A nanobody against a Lysobacter resolvase domain

The target is the resolvase N-terminal domain protein from Lysobacter: MDPFIIPPTDPREPLRIAMYCQTLWADTDFIGYQKTVITDTLRRCADVPPVLSTYIDNGYCANTQIRPDFQRLLLDVAARKIDVIAVCDWGRLATTDADMGQLLRFFYQHDTLVIECKTTPARLVLLAA

The starting nanobody, numbered sequentially along its chain, is: QVQLVESGGGLVQSGDSLRLSCTASGRTFIILYIGWYRQAPGKRRELVADISKRGSTKYADSVKGRFTISRDNTKDTVYLQMNSLKPEDTAVYYCNAKLFMSPEDYWGKGTQVTVSS

Here is the predicted structure of the unmutated complex.
Amino acid sequence: MDPFIIPPTDPREPLRIAMYCQTLWADTDFIGYQKTVITDTLRRCADVPPVLSTYIDNGYCANTQIRPDFQRLLLDVAARKIDVIAVCDWGRLATTDADMGQLLRFFYQHDTLVIECKTTPARLVLLAA
Amino acid sequence: QVQLVESGGGLVQSGDSLRLSCTASGRTFIILYIGWYRQAPGKRRELVADISKRGSTKYADSVKGRFTISRDNTKDTVYLQMNSLKPEDTAVYYCNAKLFMSPEDYWGKGTQVTVSS
């Protein structure tokens, strides 16, 4: 009944993945869509099932710091609890390239990488040159 | 793509030590595990040791207590310290990396380790 559970192939140290979902206006269907896109992507990565933690800001603008679960995510990244942040697209995290660059530098400083899951295959989000 | 380059192999006597290194380049992906496999002639390739992104280590039973895997502060280079070498450790040692969201492992070209009795 839980199709999102990927069987472990090496239980020693599963990847700790933060699923982050965000909408500008409250929209549980769009949050559900983002969850589905992310979890379908992670299911296809069957070699090592991740430990998945969920962060949701339903009805908060991505260009503000007033996003409760985003702030919780930043704290967990700073505490080195997160290996990968999975989003449907990077616009969930920031609205400008400059803001995204700042976030990516912070994430990389804490050994945390970001993937976009709406593409097939999923894309690692890199700092622009 | 990730490129893996090994070094440190050679011919030594039983009881000697060697240190292998593997350097990963071509940064684009998340390395879940990086480490060493070995293959002696006529045998299957076997895991020797690996180290995870968070530093957890795993060793083959045959090398526990004699070999130590570690990585440098930059996380680009992995070391295998091989102490108390035995003739049965003779093999080609391959660096291997398992990447998140990659269907295939990445392999180095291998480095020969030969332990004479």

All structures and binding outcomes here are computed rather than measured.

The first round makes Ser52Thr in the binder's CDR2, where the serine hydrogen-bonds to Glu13 in a target loop. With this mutation in place, the target is predicted to be engaged about as well as by the starting nanobody, which remains the working design. Threonine keeps the hydrogen bond and adds packing against Glu13, but binder Lys53 and Lys75 lose contacts with target Asp83 and Asp111, perhaps offsetting that gain.

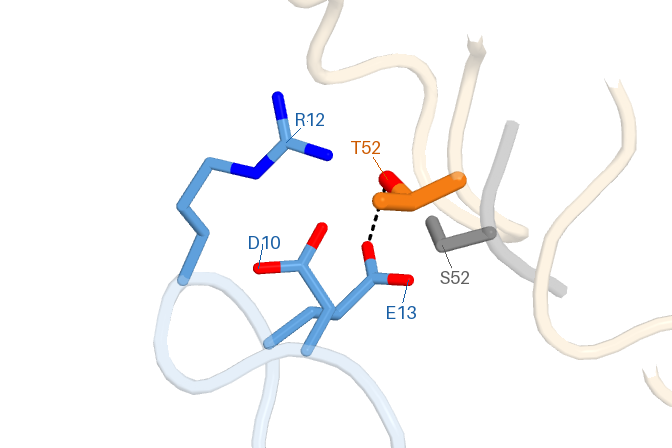
Ser52Thr beside target Asp10, Arg12 and Glu13, with the old side chain gray, the new one orange and target residues blue. Each close-up shows one of several predicted models, with close polar atoms joined by dashes; the text goes by what most predictions agree on, which may be fewer bonds.

Round two pairs Arg54Tyr with Gly55Asn in CDR2. The arginine forms a salt bridge with target Glu13, hydrogen-bonds to the Pro14 backbone and lies against Arg16 despite their like charges; the glycine only grazes Glu13. This variant looks like a far worse binder in the prediction and is dropped. It cannot be placed reliably on the target. Losing the positive charge or the glycine's flexibility could each be responsible.

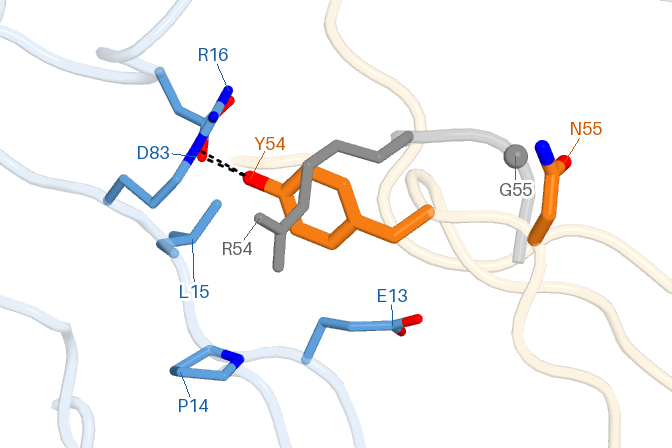
Arg54Tyr and Gly55Asn with target Glu13, Pro14, Leu15, Arg16 and Asp83.

Round three changes the same arginine alone, with Arg54Gln. The outcome for predicted binding is a decline, and arginine stays. The variant's placement is again uncertain. Glutamine can donate hydrogen bonds but is shorter and neutral, so polarity alone seems insufficient beside target Glu13.

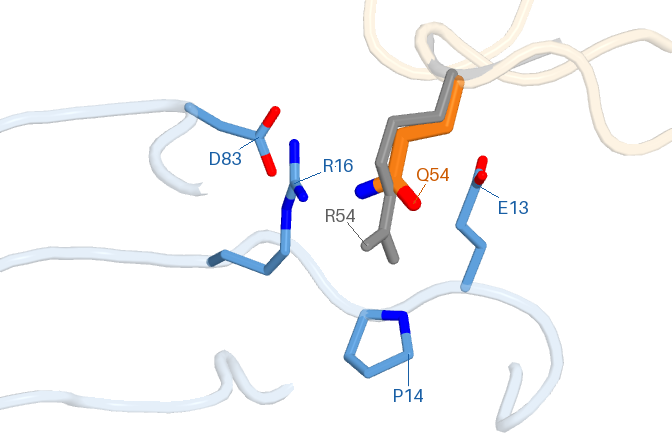
Arg54Gln, laid onto the earlier design's pose, with target Glu13, Pro14, Arg16 and Asp83.

Round four moves to CDR3 with Met101Ala, where the methionine only brushes target Ile115 and Ala122. The target is engaged about as well as before in the model, and the working design is unchanged. Alanine settles against target Phe4, while binder Lys53 loses its packing on Asp83. The long side chain apparently contributes little at this stage.

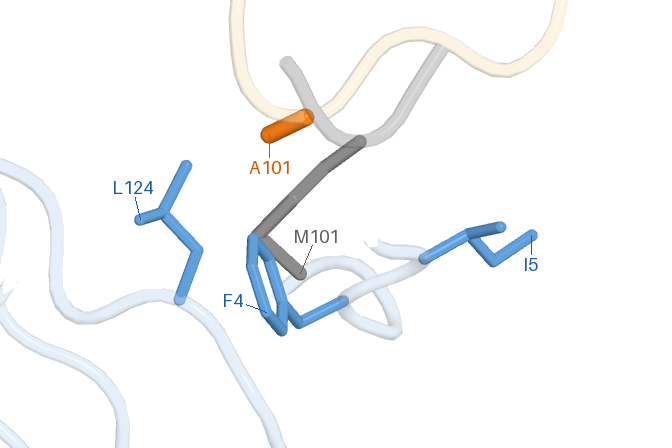
Met101Ala with target Phe4, Ile5 and Leu124, the old binder laid onto the new pose.

Round five tries Arg54Leu at the binder position that reaches target Glu13, Pro14 and Arg16. The variant is expected to be a far worse binder and is discarded. No trustworthy arrangement of the complex emerges. Leucine offers neither charge nor side-chain hydrogen bonds, which may explain why it fares worse than glutamine in this polar setting.

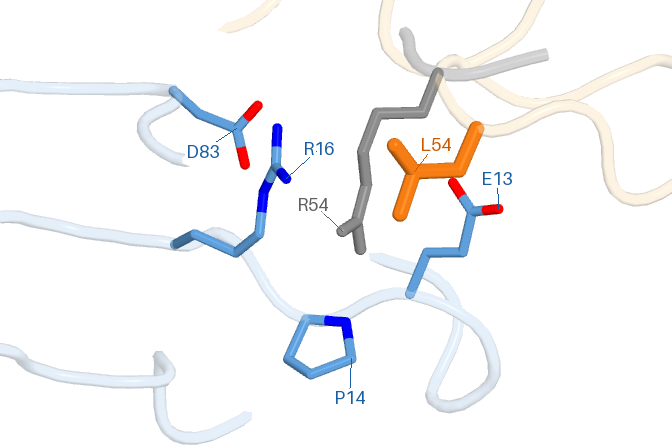
Arg54Leu with target Glu13, Pro14, Arg16 and Asp83.

Round six combines Tyr33Asn in CDR1 with Phe100Ile in CDR3. The tyrosine rests on target Asp10 and Arg12, and the phenylalanine on Leu15. The result is a large improvement in predicted binding, and this variant becomes the working design. Asn33 hydrogen-bonds to Asp10, and Ile100 touches both Leu15 and the strand residue Leu113. Binder Phe29 gains a backbone hydrogen bond to Tyr108 in a target helix, Ile30 meets the same tyrosine, and Leu32 reaches target Thr9. Removing the bulky rings may let CDR1 sit closer, though neither mutation can be credited separately.

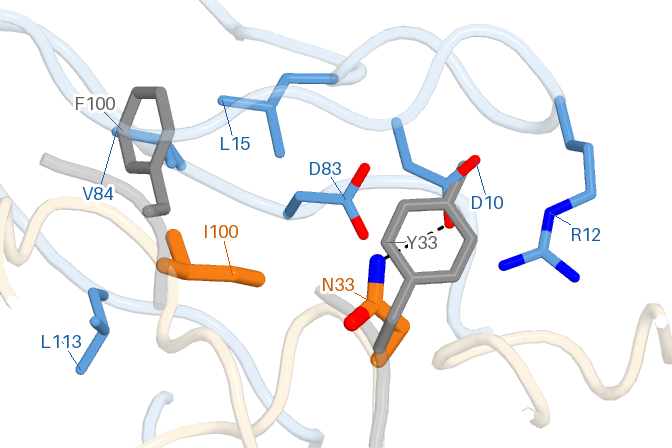
Tyr33Asn and Phe100Ile with target Asp10, Arg12, Leu15, Asp83, Val84 and Leu113, the old binder laid onto the new pose.

Round seven makes Ser52Ala, removing a hydroxyl that hydrogen-bonds to target Glu13 from a residue that now also packs against it. With alanine in place, the target is predicted to be engaged better, and the mutation is carried forward. Alanine keeps the packing, binder Gly55 gains a backbone hydrogen bond to Glu13, and Ser56 closes against it too. Binder Arg27 reaches target Ala129, and Lys58 is no longer close to the like-charged Arg12. The smaller residue plausibly lets CDR2 fit around Glu13 in a way that repays the lost bond.

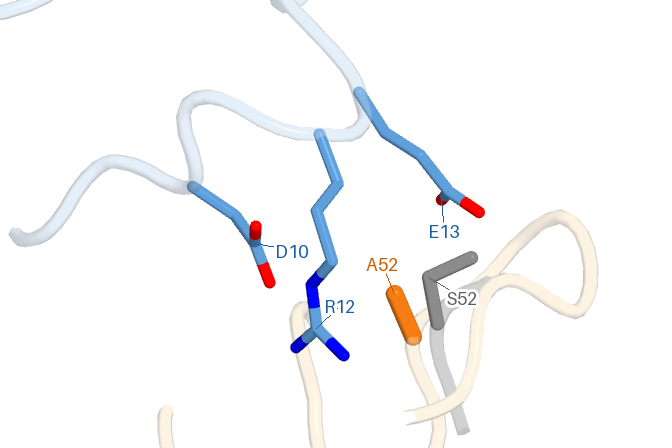
Ser52Ala with target Asp10, Arg12 and Glu13.

Round eight introduces Lys58Arg in CDR2, where the lysine makes only glancing contact with target Arg12. The variant looks like neither a better nor a worse binder in the model, so lysine is retained. The new arginine brings its positive charge near Arg12 without forming a favorable contact, and any repulsion appears too small to matter.

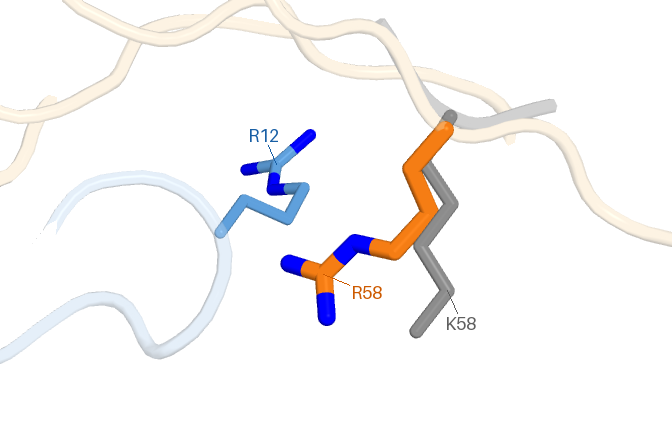
Lys58Arg with target Arg12.

Round nine joins Ala52Ser to Arg54Tyr. The alanine lies against target Glu13, while the arginine touches Glu13, Pro14 and Arg16 and here forms a salt bridge with Asp83. Predicted binding declines steeply, and neither mutation is kept. The complex has no dependable pose. Both may contribute, but serine was compatible with earlier designs, whereas every variant lacking Arg54 has suffered, so the tyrosine is the likelier cause.

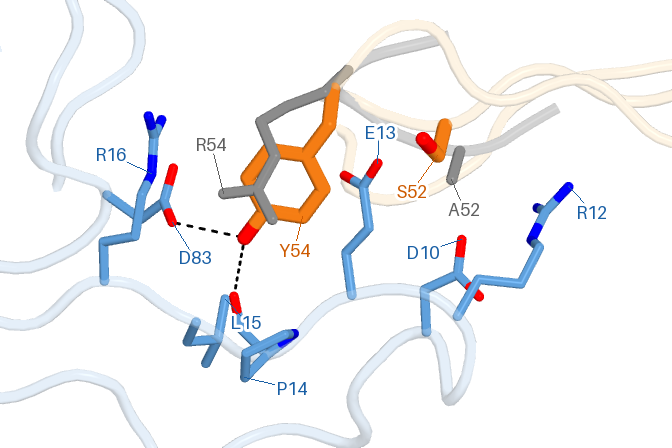
Ala52Ser and Arg54Tyr with target Asp10, Arg12, Glu13, Pro14, Leu15, Arg16 and Asp83.

Round ten makes Ile100Met in CDR3, where the isoleucine contacts target Leu15 and Leu113. With methionine in place, the modelled target is engaged less well, and isoleucine stays. Methionine keeps Leu113 but loses Leu15. Although binder Met101 gains Leu113 and Arg54 a hydrogen bond to the Glu13 backbone, binder Arg27, Thr28 and Lys98 lose their packing on target Ala129, Leu126 and Pro8, respectively. A compact, branched side chain probably spans the two leucines better than a flexible, linear one.

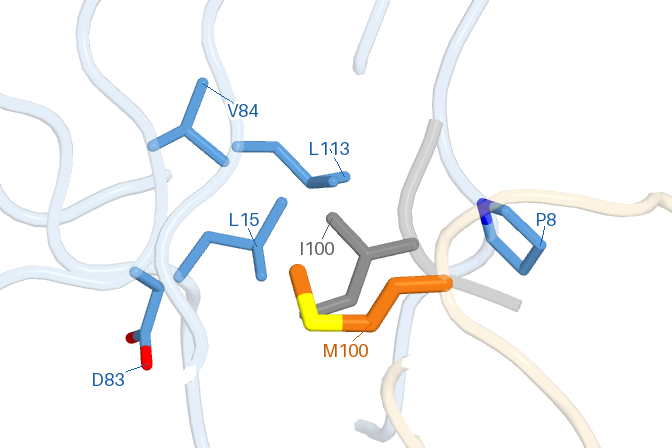
Ile100Met with target Pro8, Leu15, Asp83, Val84 and Leu113.

Round eleven tests Ser102Tyr, also in CDR3, where the serine skims target Pro7 and Pro8. The variant is expected to bind about as well as the working design and is not adopted. The ring lies against Leu124 in a target loop, suggesting that there is room for bulk here but little reward.

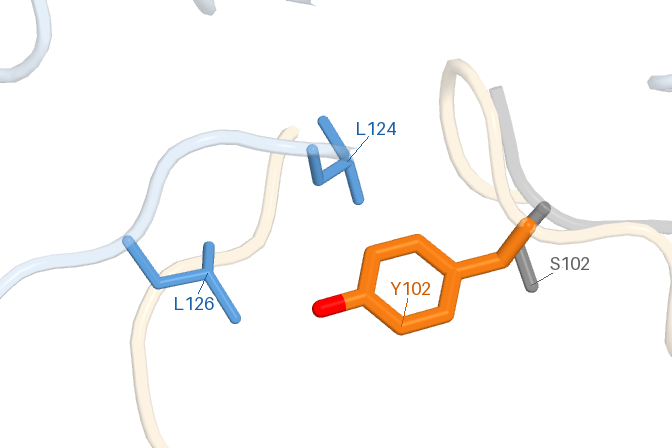
Ser102Tyr with target Leu124 and Leu126.

Round twelve shortens a CDR1 side chain with Ile30Val. The isoleucine nestles against target Tyr108, Asp111, Thr112 and Leu113. The outcome for predicted binding is an improvement, and valine joins the working design. It gives up Thr112 and retains the other partners. A slightly smaller branched residue may fit more comfortably, but the contacts themselves do not explain the gain.

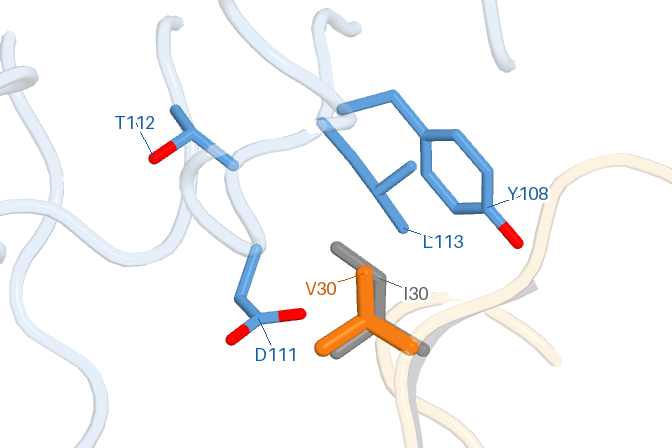
Ile30Val with target Tyr108, Asp111, Thr112 and Leu113.

Round thirteen couples Leu32Asn in CDR1 with Ala52Thr in CDR2. The leucine lies along target Pro8, Thr9 and Asp10, and the alanine against Glu13. With both mutations, the target is predicted to be engaged far less well, and they are set aside. Asn32 makes only faint contact with Pro8, Thr9 and Leu15. Thr52 hydrogen-bonds to Glu13, but binder Asn33 loses its bond to Asp10, Lys53 its backbone bond to Glu13, and Val30 its packing on Tyr108. Loss of the hydrophobic leucine may loosen CDR1, although threonine, tolerated in an earlier setting, could share the blame.

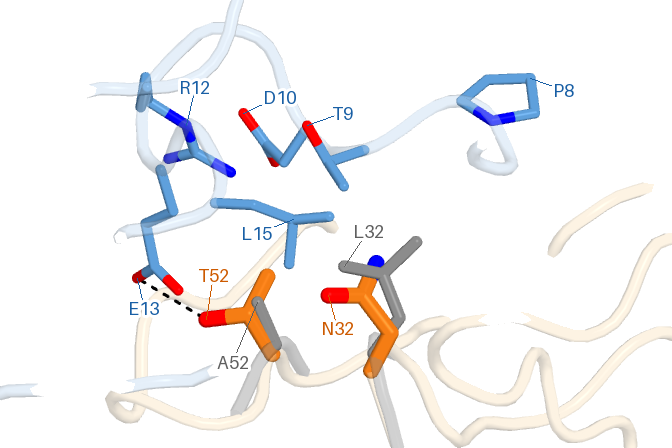
Leu32Asn and Ala52Thr with target Pro8, Thr9, Asp10, Arg12, Glu13 and Leu15.

Round fourteen makes Asp50Gly and Gly55Met in CDR2. The aspartate forms a salt bridge with target Arg12, and the glycine's backbone hydrogen-bonds to Glu13. The variant looks like a far worse binder in the prediction and is not kept. Its position on the target is unresolved. Removing the charge pair and adding bulk at the glycine are both plausible causes, and their effects cannot be separated.

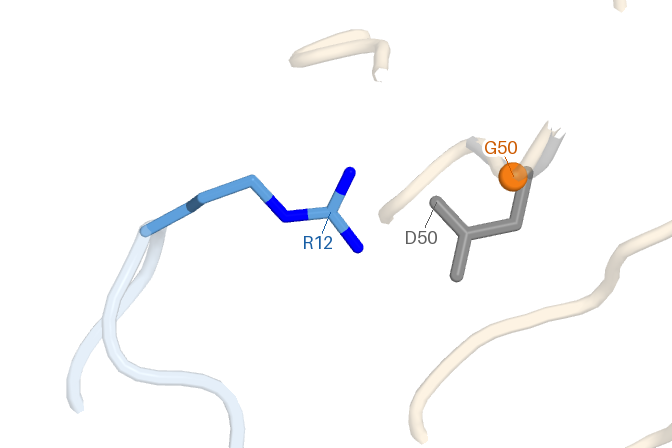
Asp50Gly, laid onto the earlier design's pose, with target Arg12.

Round fifteen makes Leu32Tyr, replacing the side chain that rests on target Pro8, Thr9 and Asp10. The predicted effect on binding is a decline, so leucine remains. Tyrosine keeps these partners, adds Leu15 and hydrogen-bonds to the backbone of Asp10 and Glu13, while a backbone bond to target Arg12 passes from binder Ser56 to Thr57. The richer contacts leave the decline unexplained, though burying a polar hydroxyl or shifting CDR2 could carry a cost.

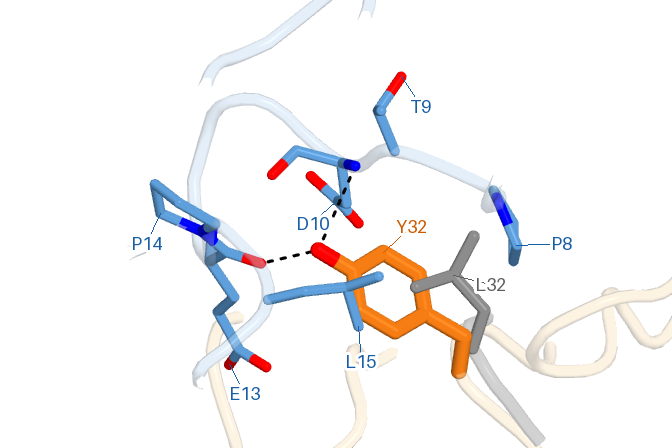
Leu32Tyr with target Pro8, Thr9, Asp10, Glu13, Pro14 and Leu15.

The best design overall is that of round twelve, carrying Ile30Val, Tyr33Asn, Ser52Ala and Phe100Ile. It is predicted to bind far better than the starting nanobody, with a confidently modelled interface.

Its sequence is: QVQLVESGGGLVQSGDSLRLSCTASGRTFVILNIGWYRQAPGKRRELVADIAKRGSTKYADSVKGRFTISRDNTKDTVYLQMNSLKPEDTAVYYCNAKLIMSPEDYWGKGTQVTVSS

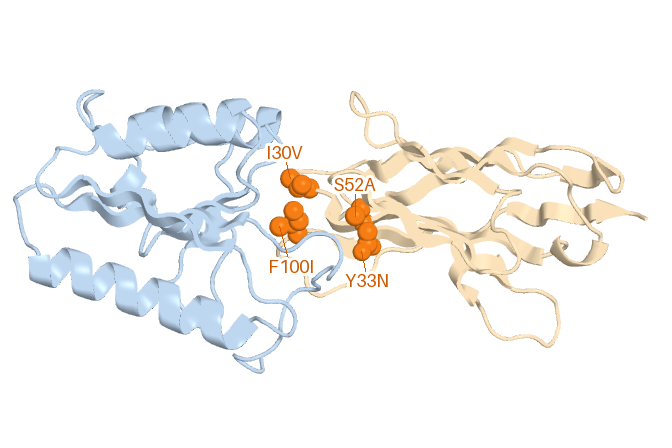
The whole final complex, with the target pale blue, the binder pale orange and side chains that differ from the start as orange spheres.

Against this target, the predictions favor a binder that grips the loop from Pro8 to Leu15 with complementary charges and hydrogen bonds. Binder Arg54 has the clearest support, pairing with target Glu13 and bonding to the Pro14 backbone. Alanine is preferred at 52, with Gly55 and Ser56 bonding to Glu13 through their backbones. Binder Asp50, Lys53 and Asn33 meet target Arg12, Asp83 and Asp10, respectively, though none is tested alone.

Around this polar center, the predictions favor modest aliphatic side chains: valine at binder position 30 against target Tyr108 and Leu113, leucine at 32 along Pro8 to Asp10, and isoleucine at 100 across Leu15 and Leu113. Positions 58, 101 and 102 tolerate the changes tried. The choices to avoid are neutral replacements for Arg54, methionine at 100 and tyrosine at 32, with more tentative warnings against asparagine at 32 and against losing Asp50 or Gly55.